User: The target is a metal-sensitive transcriptional regulator from Leptospira.

Target sequence: MDKKLESSKKIQDRLSRLEGHLKSVKRMVEEGKPCNDVIHQIAAVQAALSKVAKLMIEDHFSHSILAQTKSPELKTDLKEFMASIDNYFRTIH

Starting antibody Fv, each chain numbered sequentially: VH: QVQLQQSGAELVKPGASVKLSCKASGYTFTNNKVYWVKQRPGQGLEWIGEIDTDDGKTNFNEKFKSKATLTVDKSSSTAYMQLSSLTSEDSAVYYCTRGDYWEYWGQGTLVTVSA VL: DIQMTQSPASLSVSVGETVTITCRASENINAYLAWYQQKQGKSPQLLVYAAGILQDGVPSRFSGSGSGTQYSLKINSLQSEDFGSYYCQHDDPDIYTFGGGTKLEIK

All structures and binding effects discussed here are computed, not measured.

Is binding worse or better with light-chain I53N+D91Q?

Advisor: Far worse, by prediction, so the starting design remains the baseline. Ile53 rests against target Ser24 and Gln41, while Asp91 forms a salt bridge with target Arg17. The replacements remove a hydrophobic side chain and a charge, but the variant cannot be placed reliably, so its contacts are unknown.

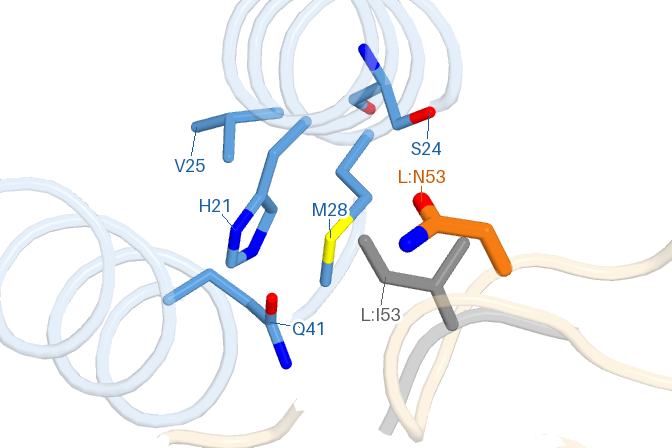
Light-chain I53N near target Ser24 and Gln41, with the old side chain gray, the new one orange and target residues blue. Dashes in these pictures mark polar contacts in a single prediction; only those that persist from model to model count as bonds in the text.

User: Claim: heavy-chain D100F binds better than the baseline. Agree or disagree?

Advisor: Agree, it is predicted to bind better and becomes the baseline. Asp100, in CDR-H3, only grazes target Arg17, whereas Phe100 lies against both that arginine and target Ser16. An aromatic ring plausibly suits arginine's long, flat-ended side chain.

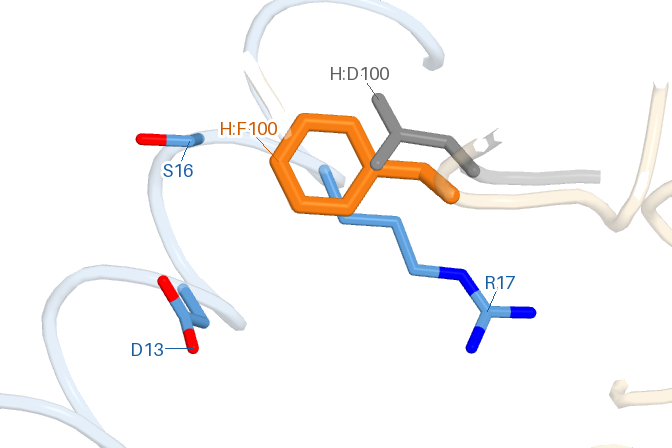
Heavy-chain D100F beside target Ser16 and Arg17.

User: Could light-chain N30D+D92E weaken the interaction?

Advisor: Unlikely; it should strengthen it, according to the prediction, and both replacements carry forward. Position 30 keeps touching target Ala47 and gains a salt bridge to target Lys51. The longer Glu92 retains the bridges to target Arg14 and Lys51 and now packs against both. Either replacement could supply the gain.

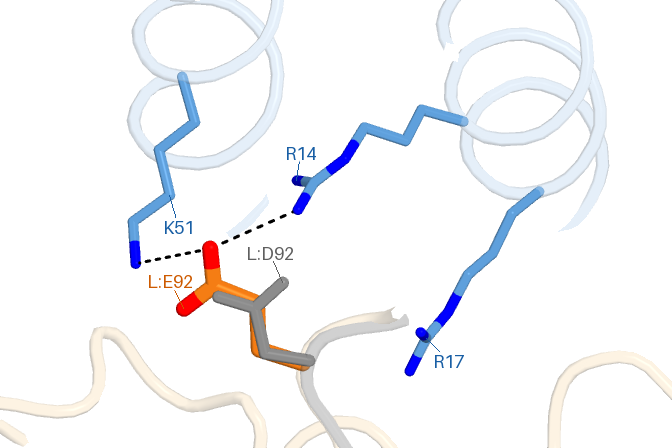
Light-chain D92E with target Arg14 and Lys51.

User: Is light-chain A50Q+E92D expected to enhance or reduce affinity?

Advisor: It is expected to reduce it, so the baseline stays. Gln50 merely repeats alanine's contacts with target His21 and Gln41. Asp92 keeps its salt bridges but loses the packing against target Arg14 and Lys51, which may contribute.

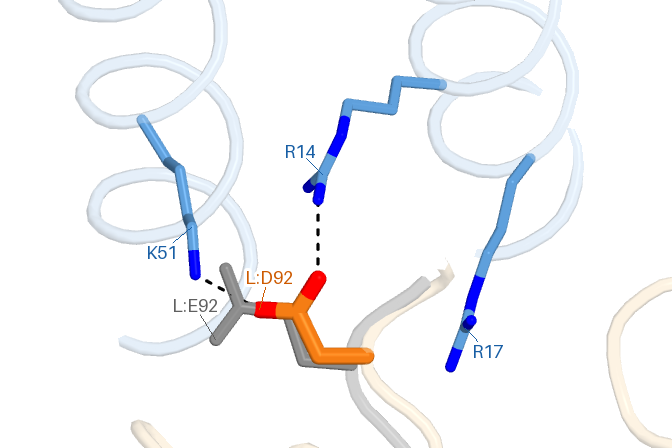
Light-chain E92D with target Arg14 and Lys51.

User: What happens to binding with light-chain A31F+I53M?

Advisor: Predicted binding goes up, making this the baseline. Ala31 in CDR-L1 scarcely reaches target Ala44, but Phe31 covers target His40, Ala43, Ala44 and Ala47, a helical patch whose small alanines leave room for a ring. In CDR-L2, flexible Met53 keeps isoleucine's contacts and adds target Val25 and Met28. Both extend hydrophobic contact, so the credit cannot be divided.

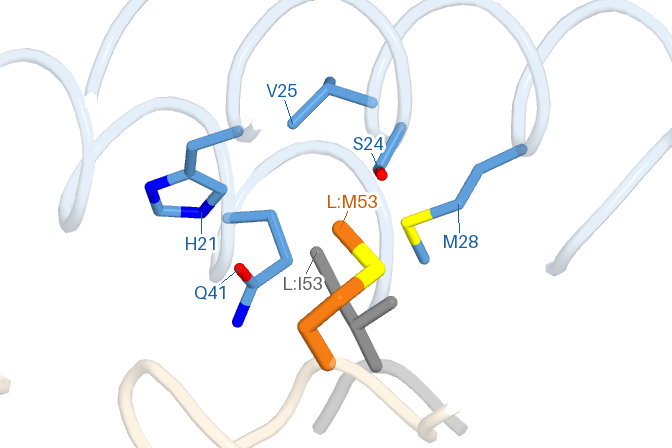
Light-chain I53M near target Ser24, Val25, Met28 and Gln41.

User: Does light-chain Y32V+G52W bind more tightly than the baseline?

Advisor: No, predicted binding is much weaker, and the pair is dropped. Val32 loses tyrosine's hydrogen bond to target Arg14 and its contact with target Ala48. Gly52 hardly meets the target, while Trp52 presses on its Asp37, His40 and Gln41. Light-chain Gly66 also loses its backbone hydrogen bond to target His40, suggesting that the added bulk disturbs the fit.

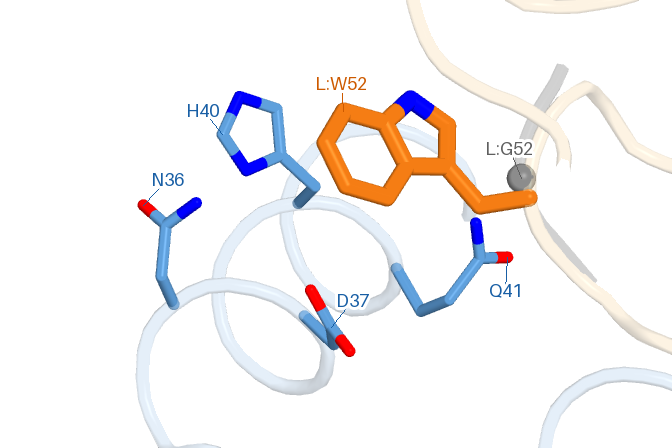
Light-chain G52W beside target Asp37, His40 and Gln41.

User: Is binding worse or better with light-chain P93F?

Advisor: Neither, in the prediction, so Pro93 stays. Phe93 in CDR-L3 contacts target Asp13, Arg14 and Arg17 but gives up proline's backbone hydrogen bond to Arg14. Gain and loss may cancel.

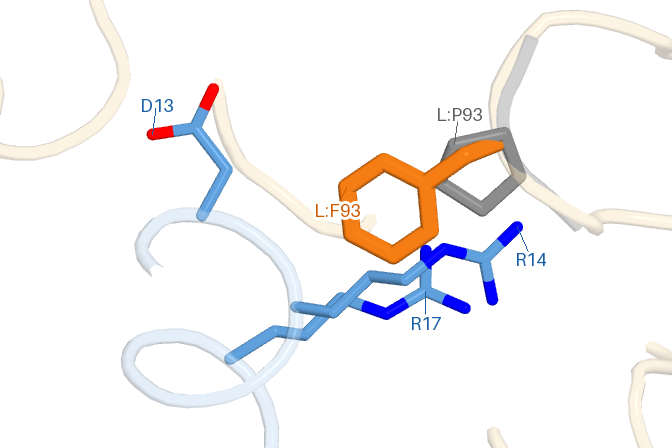
Light-chain P93F with target Asp13, Arg14 and Arg17.

User: Claim: light-chain A50Q+E92D improves on the current baseline. Agree or disagree?

Advisor: Disagree; predicted binding is about equal, and the baseline holds. Gln50 again adds no contacts, and Asp92 keeps both bridges while losing packing against target Lys51. The contacts do not clearly explain why this pair fared worse on the earlier baseline.

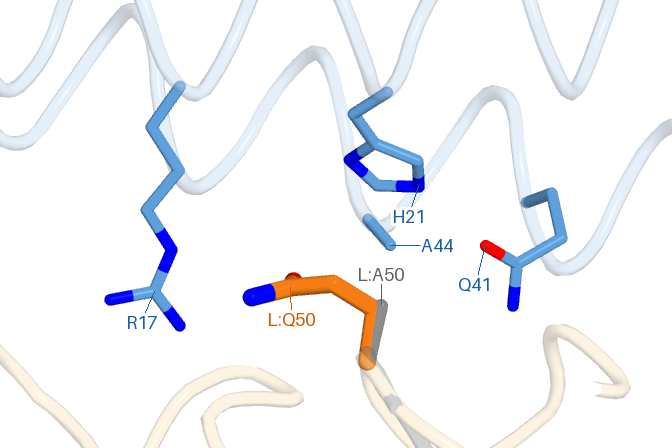
Light-chain A50Q near target His21 and Gln41.

User: Could heavy-chain D52I weaken the interaction?

Advisor: Unlikely; modelled binding stays similar, and Asp52 is kept. Isoleucine loses the CDR-H2 salt bridge to target Lys9 and finds no lasting contact. That bridge may be dispensable because heavy-chain Asp55 also pairs with this lysine.

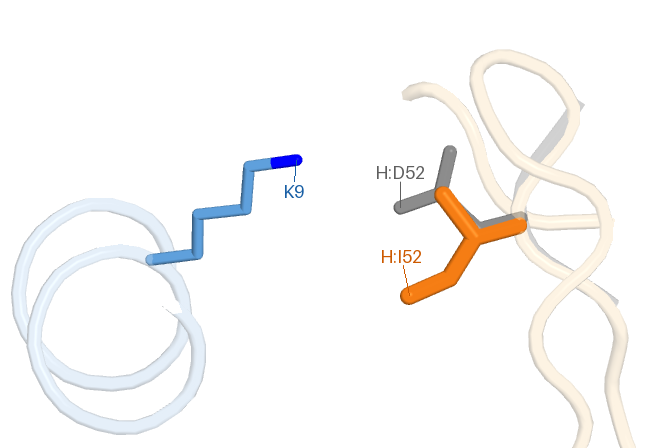
Heavy-chain D52I near target Lys9.

User: Is heavy-chain D54E expected to enhance or reduce affinity?

Advisor: Neither is expected, leaving the baseline unchanged. Both acids only brush target Lys9, so the extra length gains no useful contact.

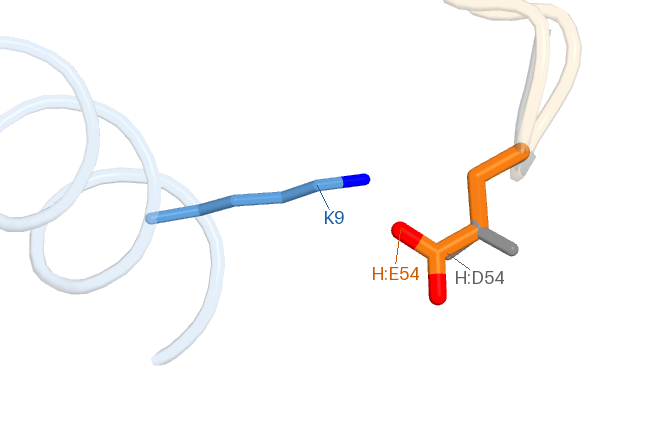
Heavy-chain D54E near target Lys9.

User: What happens to binding with light-chain Y32E+E92D?

Advisor: It is predicted to stay put, as does the baseline. Glu32 trades tyrosine's contacts with target Arg14 and Ala48 for a salt bridge to target Lys51, while Asp92 keeps its bridges with less packing. The new charge pair may compensate for the lost ring.

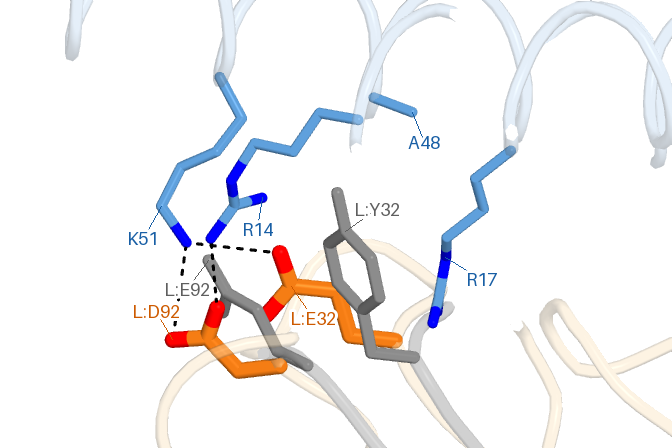
Light-chain Y32E+E92D with target Arg14, Ala48 and Lys51.

User: Does heavy-chain K33Y bind more tightly than the baseline?

Advisor: No, computed binding is essentially unchanged, so Lys33 remains. This CDR-H1 lysine has no consistent partner, whereas Tyr33 touches and hydrogen-bonds to target Asp13. Those new contacts bring no evident benefit.

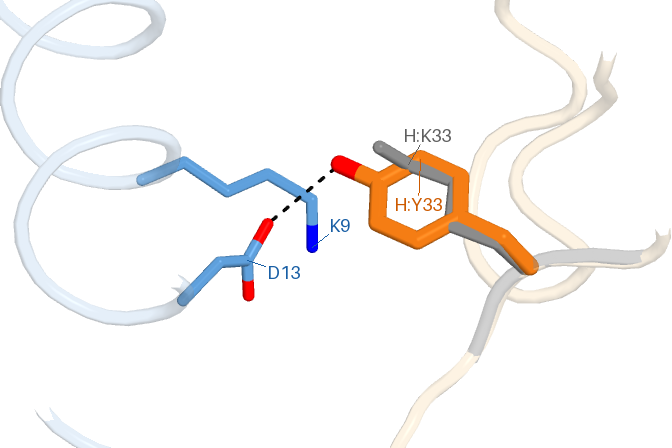
Heavy-chain K33Y beside target Asp13.

User: Is binding worse or better with light-chain A50P+G52P?

Advisor: The prediction is far worse, and the baseline stands. Ala50 touches target His21 and hydrogen-bonds through its backbone to target Gln41, with Gly52 close by. Proline restricts the backbone and lacks an amide hydrogen, so two could distort CDR-L2. No dependable pose emerges to confirm this.

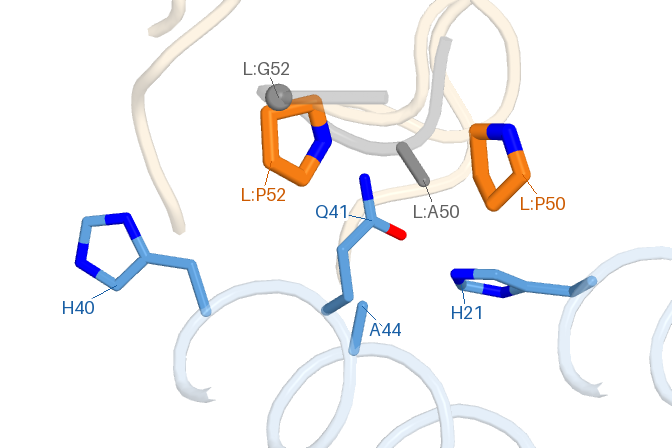
Light-chain A50P+G52P near target His21, His40 and Gln41.

User: Claim: heavy-chain K57D binds better than the baseline. Agree or disagree?

Advisor: Disagree; it is predicted to be about equal and is not adopted. Lys57's salt bridge to target Glu6 gives way to two neighboring negative charges. Tolerating that reversal suggests this CDR-H2 contact matters little.

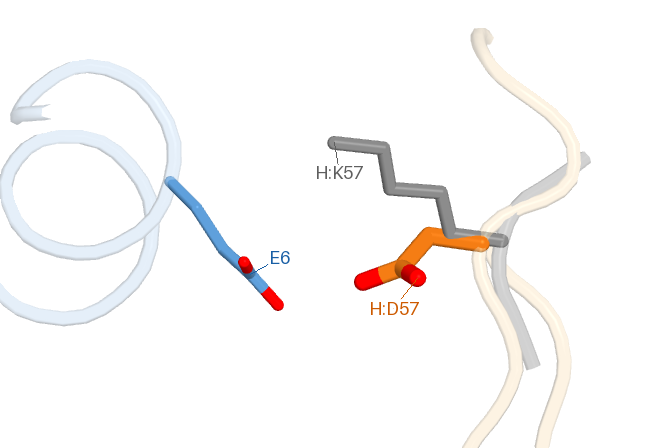
Heavy-chain K57D near target Glu6.

User: Could heavy-chain D54Q + light-chain M53T weaken the interaction?

Advisor: Yes, the prediction is weaker binding, so the baseline stays. Gln54 loses only a marginal contact with target Lys9. Thr53 hydrogen-bonds to target Gln41 but gives up methionine's packing across target Ser24, Val25, Met28 and Gln41. That seems the likelier cause, though it is not isolated.

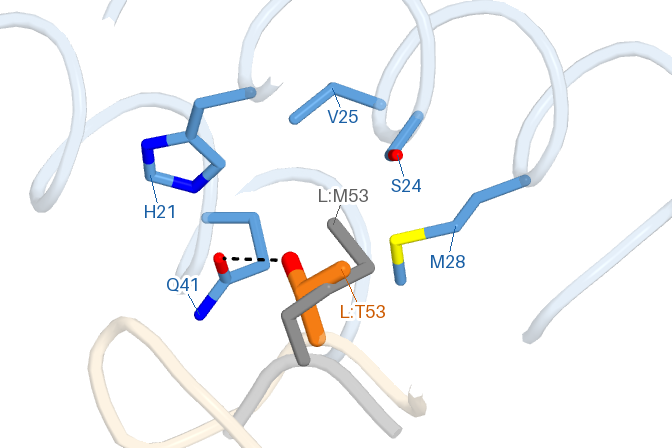
Light-chain M53T near target Ser24, Val25, Met28 and Gln41.

User: Is light-chain F31A+D91N expected to enhance or reduce affinity?

Advisor: A reduction is expected, and neither replacement is kept. Ala31 uncovers the target's patch from His40 to Ala47. Neutral Asn91 still hydrogen-bonds to target Arg17 but cannot form aspartate's salt bridge. Either loss could matter.

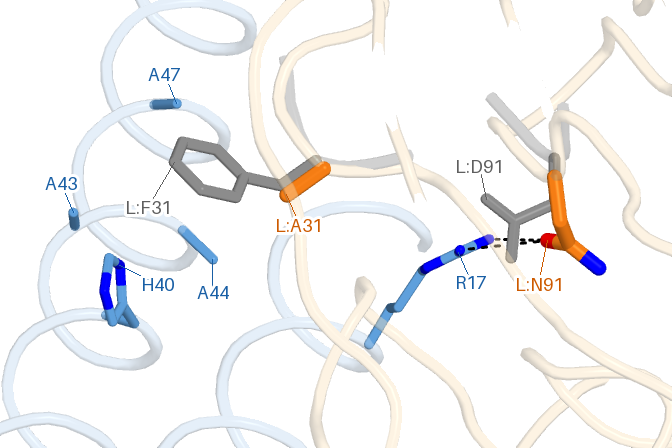
Light-chain F31A+D91N with target Arg17, His40, Ala43, Ala44 and Ala47.

User: What happens to binding with heavy-chain D52R + light-chain G52S?

Advisor: Predicted binding holds level, and the baseline is retained. Heavy-chain Arg52 swaps the bridge to target Lys9 for one to target Glu6, displacing heavy-chain Lys57's bridge and sitting against the like-charged Lys9. Light-chain Ser52 adds hydrogen bonds to target His40 and Gln41, so a small polar residue appears to fit.

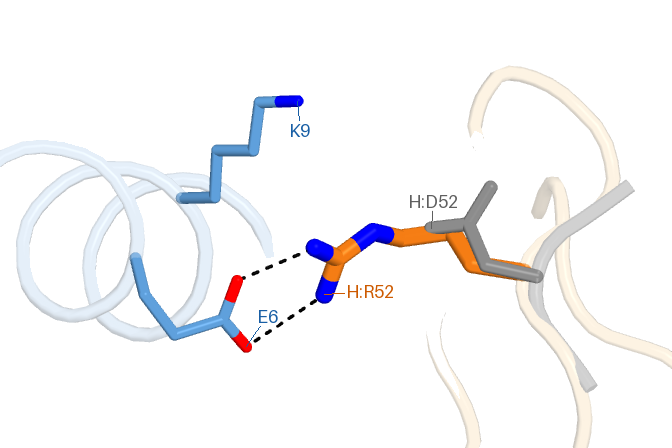
Heavy-chain D52R with target Glu6 and Lys9.

User: Does light-chain F31M+G52L bind more tightly than the baseline?

Advisor: No, it is predicted to bind far more weakly and is discarded. Met31 keeps target His40 and Ala44 but loses Ala43 and Ala47. Leu52 pushes against target Asp37 and Gln41, and light-chain Gly66 loses its bond to target His40, as with Trp52. Crowding and reduced coverage may both contribute.

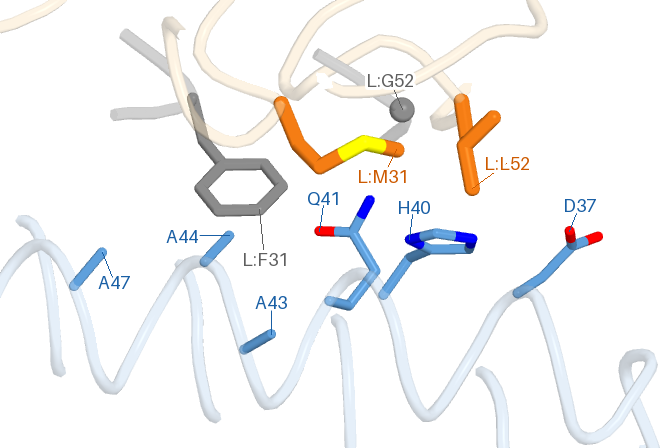
Light-chain F31M+G52L with target Asp37, His40, Gln41, Ala43, Ala44 and Ala47.

User: Which design is best overall, and what does this target want?

Advisor: The best combines heavy-chain D100F with light-chain N30D+A31F+I53M+D92E. It is predicted to bind far better than the start, with a confidently modelled interface.

Final sequence: VH: QVQLQQSGAELVKPGASVKLSCKASGYTFTNNKVYWVKQRPGQGLEWIGEIDTDDGKTNFNEKFKSKATLTVDKSSSTAYMQLSSLTSEDSAVYYCTRGFYWEYWGQGTLVTVSA VL: DIQMTQSPASLSVSVGETVTITCRASENIDFYLAWYQQKQGKSPQLLVYAAGMLQDGVPSRFSGSGSGTQYSLKINSLQSEDFGSYYCQHDEPDIYTFGGGTKLEIK

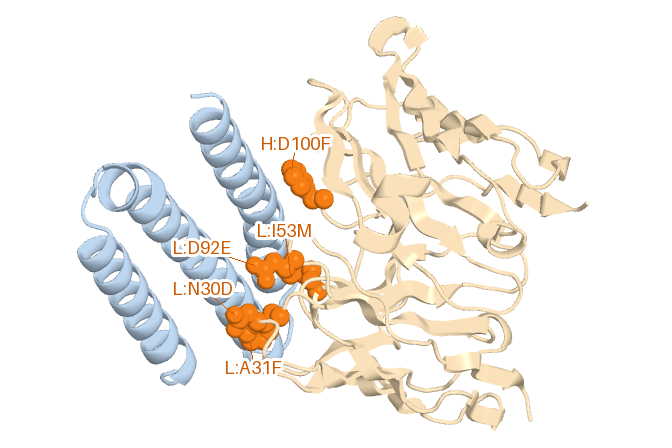
The final complex, with the target pale blue, the binder pale orange and side chains that differ from the start as orange spheres.

The predictions favor hydrophobic coverage of the target's helices: phenylalanine at heavy-chain 100 against target Ser16 and Arg17, phenylalanine at light-chain 31 over the alanine patch, and methionine at light-chain 53 reaching target Val25 and Met28. Only the first is tested alone.

They also favor acids facing the target's basic residues: light-chain Asp91 at Arg17, and light-chain Glu92 at Arg14 and Lys51, where aspartate is sometimes tolerated. Light-chain Asp30 arrives with an improvement, though its bridge to target Lys51 is absent from the final model. Heavy-chain replacements facing target Glu6, Lys9 and Asp13 appear to matter little.

Light-chain 52 is best kept small, as glycine or serine. Judging from paired replacements, the predictions argue against bulk there, prolines in CDR-L2, short polar residues at light-chain 53, shrinking light-chain Phe31 and neutralizing light-chain Asp91.